# Design review: a minibinder for a halobacterial output domain

The target was the Halobacterial output domain-containing protein from Halobacteria.

Target sequence: MEPVVRVARRRIQREHVTVCDGIDYCADQVVADWTSDRVTDREAVVEPLRDCLESSGILDRLPLVLSDAVDATGHELAATPVGAPPYVVVTSRGPVLRATIDPGRLVIRFDAFEVCSGSEFDSRFGSETGYRRLENGLCLSVSLK

Starting minibinder: MDERERERVARKLEEAIDEVRRLYAEGGGASAFDLRILIMYLRGLRERAKDPRTRNVRALLRYARKAVRSFRRRAERQ

Co-folded model of the target and the binder:
Amino acid sequence: MEPVVRVARRRIQREHVTVCDGIDYCADQVVADWTSDRVTDREAVVEPLRDCLESSGILDRLPLVLSDAVDATGHELAATPVGAPPYVVVTSRGPVLRATIDPGRLVIRFDAFEVCSGSEFDSRFGSETGYRRLENGLCLSVSLK
Amino acid sequence: MDERERERVARKLEEAIDEVRRLYAEGGGASAFDLRILIMYLRGLRERAKDPRTRNVRALLRYARKAVRSFRRRAERQ
Repeated sequence: MEPVVRVARRRIQREHVTVCDGIDYCADQVVADWTSDRVTDREAVVEPLRDCLESSGILDRLPLVLSDAVDATGHELAATPVGAPPYVVVTSRGPVLRATIDPGRLVIRFDAFEVCSGSEFDSRFGSETGYRRLENGLCLSVSLK
Repeated sequence: MDERERERVARKLEEAIDEVRRLYAEGGGASAFDLRILIMYLRGLRERAKDPRTRNVRALLRYARKAVRSFRRRAERQ
């Protein structure tokens, strides 16, 4: 609904398809190593995802995606973003881009994984919290806070 | 147990890498970055296919085919 959000989301979907596809590919590669449909260790997601994003060059590209998305909205970043916090963070759901702009804080999420709770009826993992691949692939979301 | 299938999948992934390079050389729409991302991905899938601990080797082919189709569309330019 917010014009800034819609513009940024559309720009990424239109101009940065390779980055989106690459994140999706890295997530598929992470899951290929799993012994079940999900894992309970956060680092079994974050570490291999970060490694893939880094070795592929996607992590280095993400600050450029952020800059381009912000530029498309007509707003400006105060500084040149880098591939590290606070601008780029690799989380257990996927990479996240963040920028402070005049109307607020722009947050761009490339969600490739989801947090799931174990069923109390079938708790084979011993933990209630787990991580699994999003069923429909990468989910790009943009918000302004 | 499925050693023959693993070898078959690895060969098909090698063929996919060769196909992608050929599409890039012949096409005008894909960038060097597009090529690099896809080649690195396909090489990773090939390594996974050769690993006897990989449980779902056939899924690797599905992933590769999806990625190559997307790349082909960009290389052929709309």

All structures and binding outcomes here are computational predictions, and none was measured.

## Binder side chains near target T18 and S56

Step 1 made L38F in binder helix 2, and the design ranked better than the start. L38 had no consistent target contact, whereas the larger ring just reached target T18 and D21. Binder R36 also began packing against target S56. The ring may have filled space at the edge of the interface. This design became the baseline.

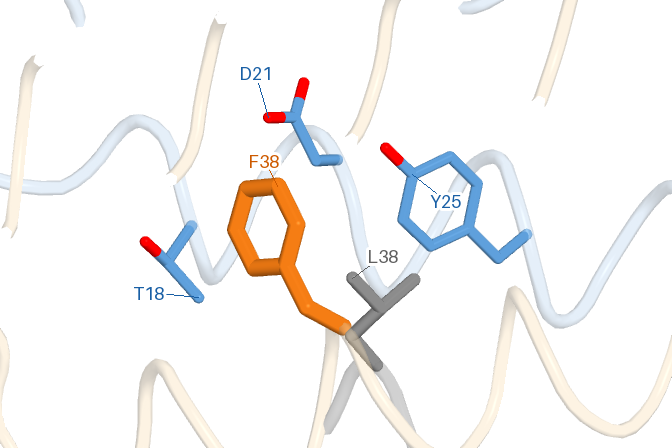
L38F near target T18, D21 and Y25, with the old side chain gray, the new one orange and target residues blue. Throughout, dashed lines are the polar contacts of just the one model drawn; the discussion ignores those that don't recur across predictions.

Step 2, R36Y, was far inferior by the score. The arginine had lain against target S56 and hydrogen-bonded to the backbone of S55 and S56; with tyrosine, the binder could not be placed reliably. A stiff ring probably could not replace a flexible side chain bearing several hydrogen-bond donors.

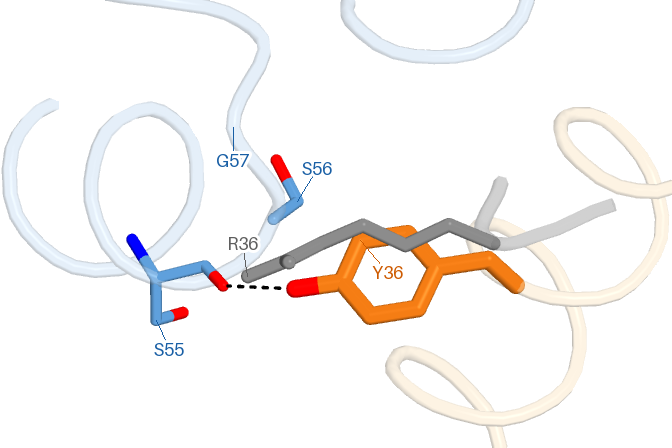
R36Y beside target S55, S56 and G57.

With D34N in step 3, predicted affinity decreased sharply. D34 had hydrogen-bonded to target T18, and the variant had no dependable binding mode. Asparagine is nearly the same size but neutral, which suggests that the bond needed the stronger, charged acceptor.

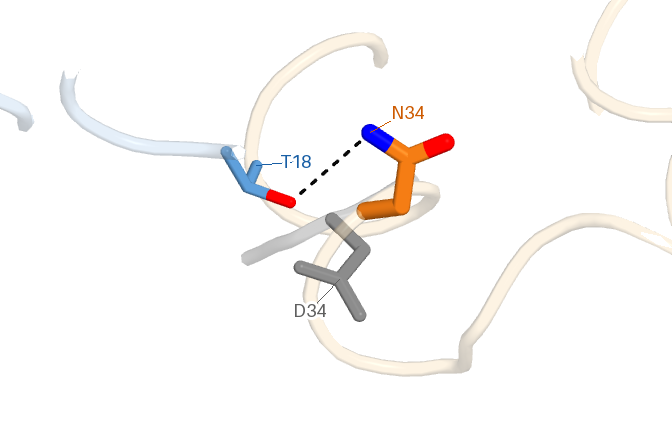
D34N beside target T18.

Step 4 introduced S70G in helix 3 and ranked worse. Neither residue held a target contact. Elsewhere, binder I37 gained packing on target S56, F38 reached target Y25, and R48 formed a salt bridge with target D33, while binder F33 lost target I58 and R36 lost its packing on S56. These mixed changes did not explain the result, though glycine may have loosened the helix.

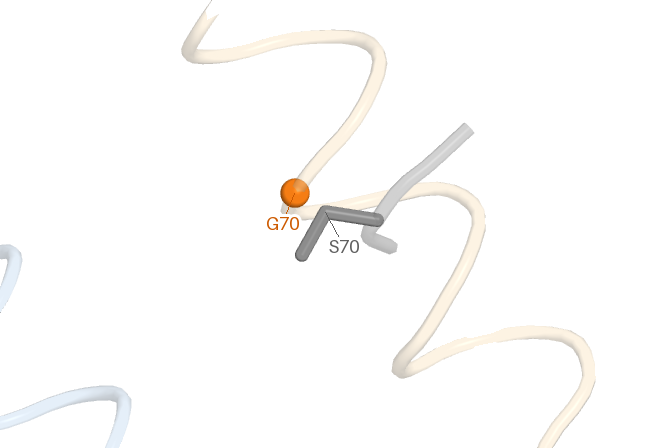
S70G, with no target residue close enough to draw.

## The binding face of helix 2

The modelled interaction became much weaker with F33W in step 5. F33 had nestled against target T18, V19, I58 and R61, and the variant's placement was uncertain. The larger indole may not have fitted this partly hydrophobic site.

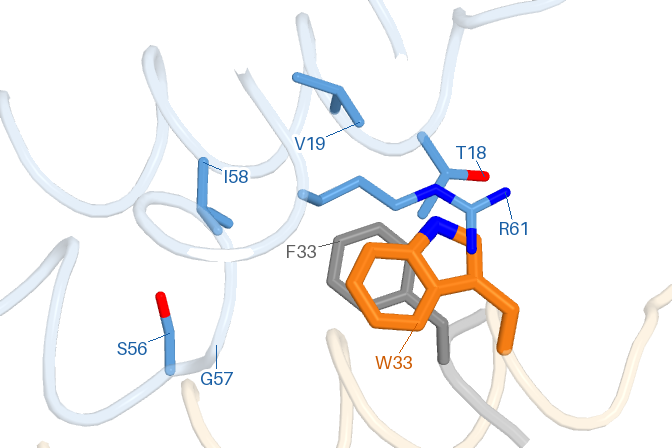
F33W among target T18, V19, I58 and R61.

R48Y, in step 6, was expected to reduce affinity greatly. R48 had only grazed target A32, yet the variant produced no trustworthy complex. So light a contact could hardly account for this; losing a positive charge near target D28 and D33 might.

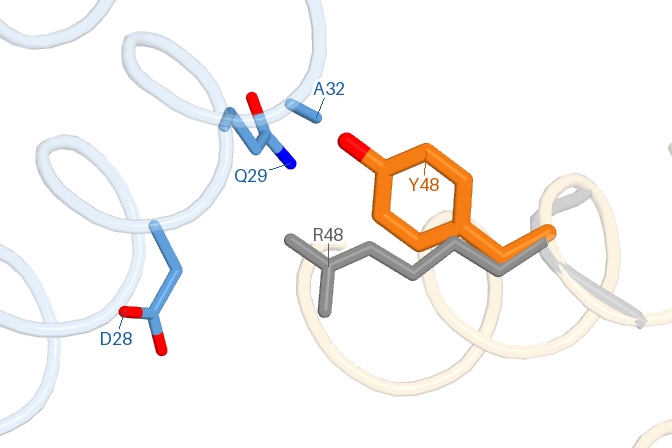
R48Y, overlaid on the earlier pose, near target D28, Q29 and A32.

Step 7 tried Y41F, which ranked far worse. Y41 had packed against target Y25, and removing only its hydroxyl left the docking in doubt. No hydrogen bond from that group had been identified, so the contacts left the size of the loss unexplained.

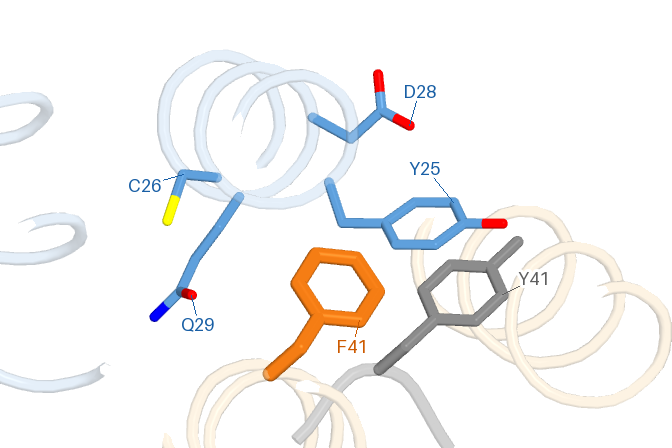
Y41F near target Y25, D28 and Q29.

Y41K followed in step 8 and was inferior by the score. Lysine exchanged the Y25 contact for packing on target D21 and salt bridges with D21 and D24. The binder shifted, and its R48 paired with target D28, but F33 lost target V19, R36 lost its packing on target S56, and I37 lost target Y25. The new charge pairs apparently did not make up for that packing.

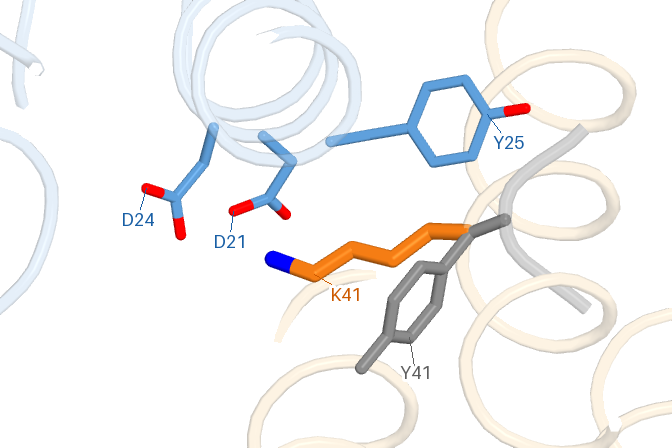
Y41K near target D21, D24 and Y25.

In step 9, F33I caused a large decrease in predicted affinity. No reliable arrangement replaced the ring's contacts with target T18, V19, I58 and R61. Since both a larger aromatic and a smaller branched residue had fared badly, the site seemed to select for shape as well as hydrophobicity.

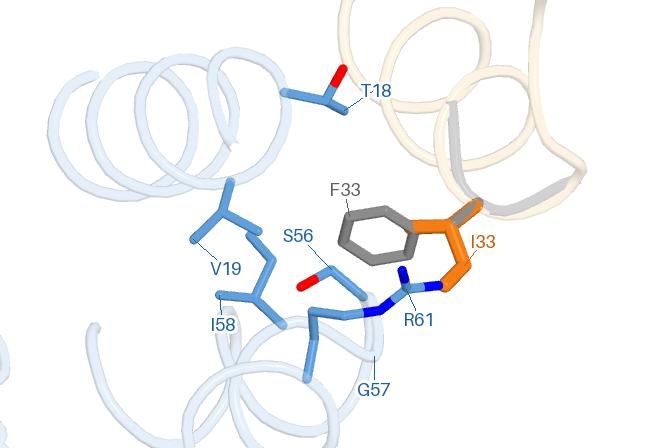
F33I, overlaid on the earlier pose, among target T18, V19, I58 and R61.

## Helix 3 beside target V17 and T18

Step 10 made R74I, and the modelled interaction became much stronger. R74 had packed on target V17 and hydrogen-bonded to T18, whereas isoleucine only brushed T18. Binder I37 gained packing on target S56, and R77 formed a salt bridge with target E15. Removing a long, charged side chain may have let its neighbours settle better, even at the cost of a hydrogen bond. R74I joined L38F in the baseline.

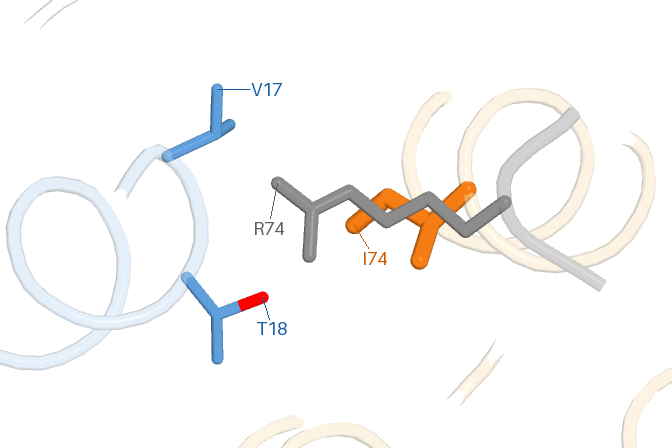
R74I beside target V17 and T18.

## Helix 2 along target Y25 and A32

R48M ranked far worse in step 11. The baseline arginine packed against target A32, while the methionine variant could not be docked with confidence. Methionine offers a long, flexible chain without the charge, so nonpolar reach alone appeared insufficient.

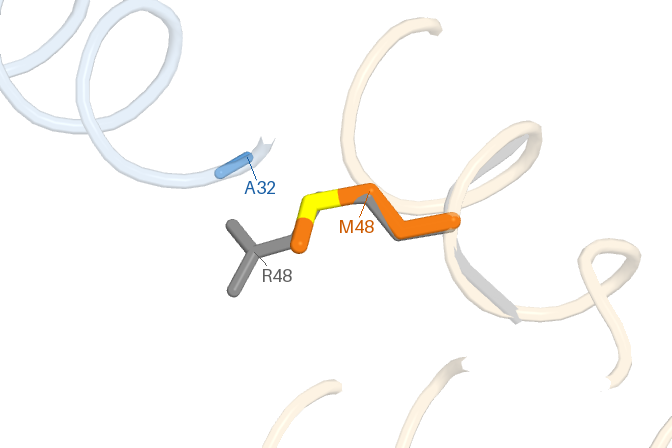
R48M, overlaid on the earlier pose, beside target A32.

Step 12, I37T, was expected to reduce affinity substantially. I37 had sat among target T18, Y25, S56 and I58, and the variant had no convincing bound position. Threonine kept the branching but probably filled less space and brought a hydroxyl into a site suited to hydrocarbon.

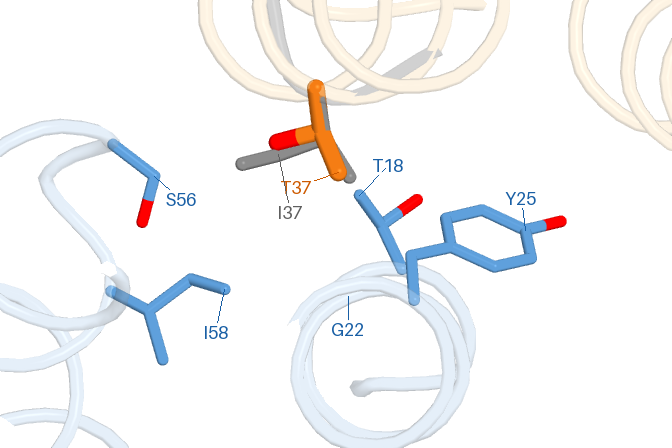
I37T, overlaid on the earlier pose, among target T18, Y25, S56 and I58.

Predicted affinity also decreased steeply with Y41N in step 13. Asparagine still touched target Y25 and added a hydrogen bond to D21. Binder M40 gained packing on Y25 and R48 paired with target D28, but I37 lost both target Y25 and S56. As with lysine, new polar contacts seemed a poor exchange for the packing around tyrosine.

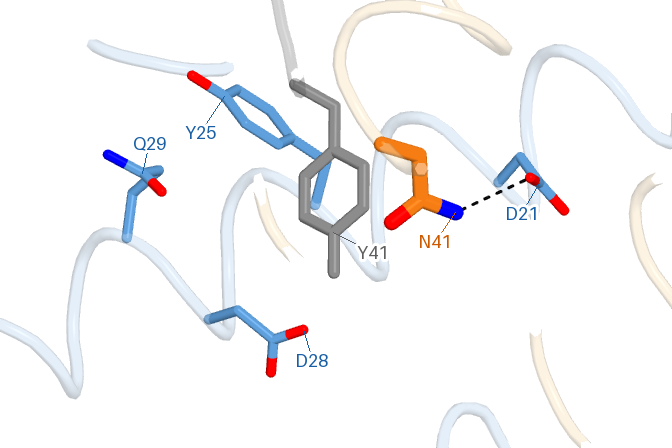
Y41N near target D21, Y25 and D28.

Step 14 repeated Y41F on the newer baseline, and it was far inferior by the score. This time the ring stayed against target Y25, although binder I37 lost its contact with that residue. The two phenylalanine results suggested that the hydroxyl mattered, perhaps by positioning the ring, but its role remained unclear.

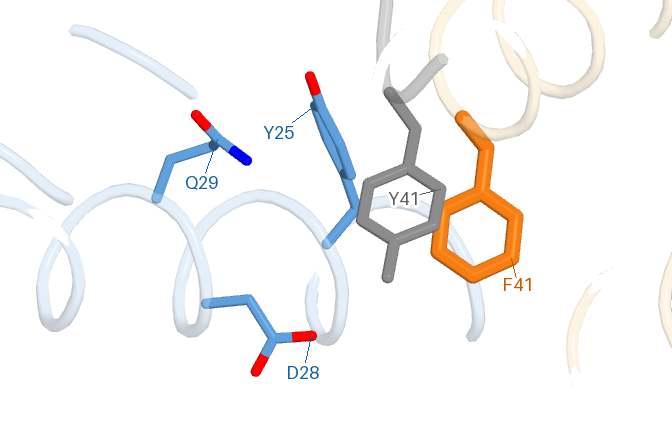
Y41F near target Y25, D28 and Q29.

With R48A in step 15, the modelled interaction weakened greatly. Alanine lost the packing on target A32 and made no lasting contact of its own. Aromatic, flexible and small replacements had now all ranked far below arginine, consistent with a need for its charge.

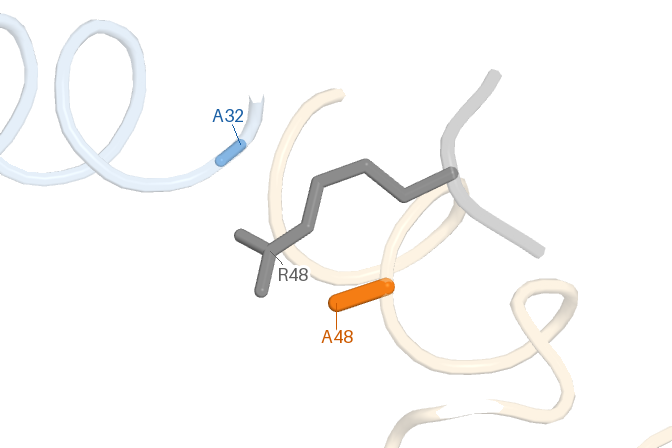
R48A beside target A32.

I37Q, in step 16, ranked much worse. The packing on target T18, Y25, S56 and I58 gave way to an uncertain pose. Glutamine is longer than threonine but also polar, supporting the inference that this position needed a hydrophobic side chain.

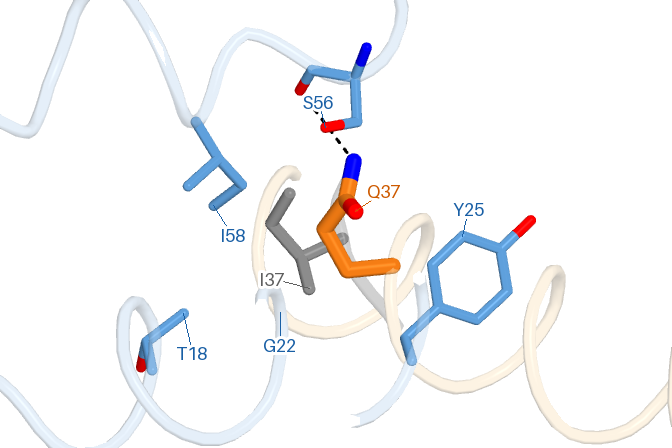
I37Q, overlaid on the earlier pose, among target T18, Y25, S56 and I58.

## Helix 3 near target D28 and N136

Step 17 introduced Y63R, which was expected to enhance affinity greatly. Y63 had made no regular target contact. Arginine formed a salt bridge with target D28 and packed on the loop residues N136 and G137, despite the like charge of target R133 nearby. As the binder shifted, its M40 gained target Y25 and Y41 gained target D21 and D24, while F33 lost target V19 and I37 lost target Y25 and S56. The new anchor plausibly outweighed those losses, and Y63R entered the baseline.

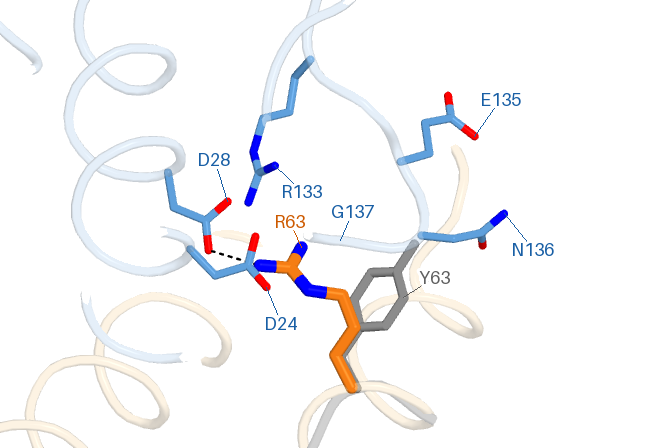
Y63R, with the old binder overlaid on the new pose, near target D28, R133, N136 and G137.

Step 18 tried R63K, and predicted affinity decreased. Lysine kept the charge but held none of arginine's contacts with target D28, N136 and G137. Binder R62 also lost its hydrogen bond to N136. Arginine's reach and flat guanidinium group therefore seemed to matter beyond charge alone.

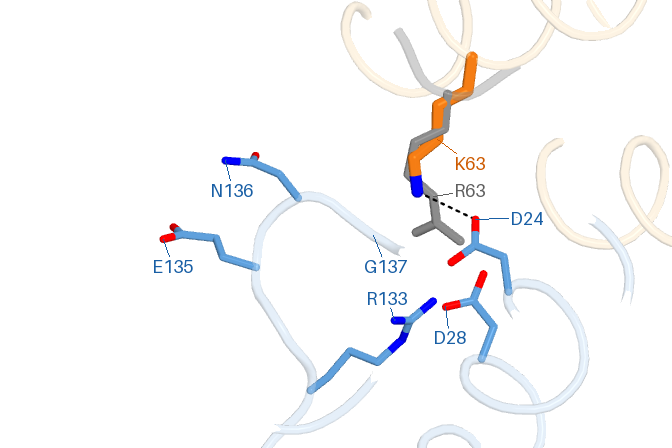
R63K near target D28, R133, N136 and G137.

## The resulting complex

The best design came from step 17 and carried L38F, Y63R and R74I. It ranked far better than the start, and its interface was predicted with confidence.

Final minibinder: MDERERERVARKLEEAIDEVRRLYAEGGGASAFDLRIFIMYLRGLRERAKDPRTRNVRALLRRARKAVRSFRRIAERQ

Binder R48 now joined R63 in pairing with target D28, and S70 packed on target V17. In the binder's loop, R53 hydrogen-bonded to the backbone of target W34, and N56 to target E135; neither position was varied.

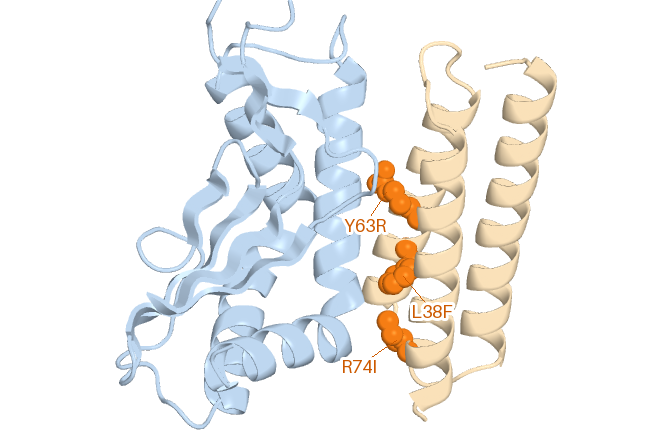
The final complex, with the target pale blue, the binder pale orange and side chains that differ from the start as orange spheres.

## What the predictions favor

The predictions favor a closely fitted helix 2 across target T18, Y25 and I58. On the binder, that means phenylalanine at 33, hydrophobic isoleucine at 37, phenylalanine at 38 and tyrosine, with its hydroxyl, at 41. Beside them, D34 hydrogen-bonds to target T18 and R36 to the backbone of target S56. Arginines at binder 48 and 63 suit target D28, while isoleucine is preferred to arginine at binder 74, near target T18.

They disfavor resizing binder F33, making position 37 polar, neutralizing D34 or R48, replacing R36 with tyrosine and putting glycine at 70. Even conservative substitutions such as Y41F and R63K reduced predicted affinity, and new salt bridges or hydrogen bonds at position 41 did not compensate for losing tyrosine. All the modelled gains came from positions 38, 63 and 74, around the established helix 2 contacts.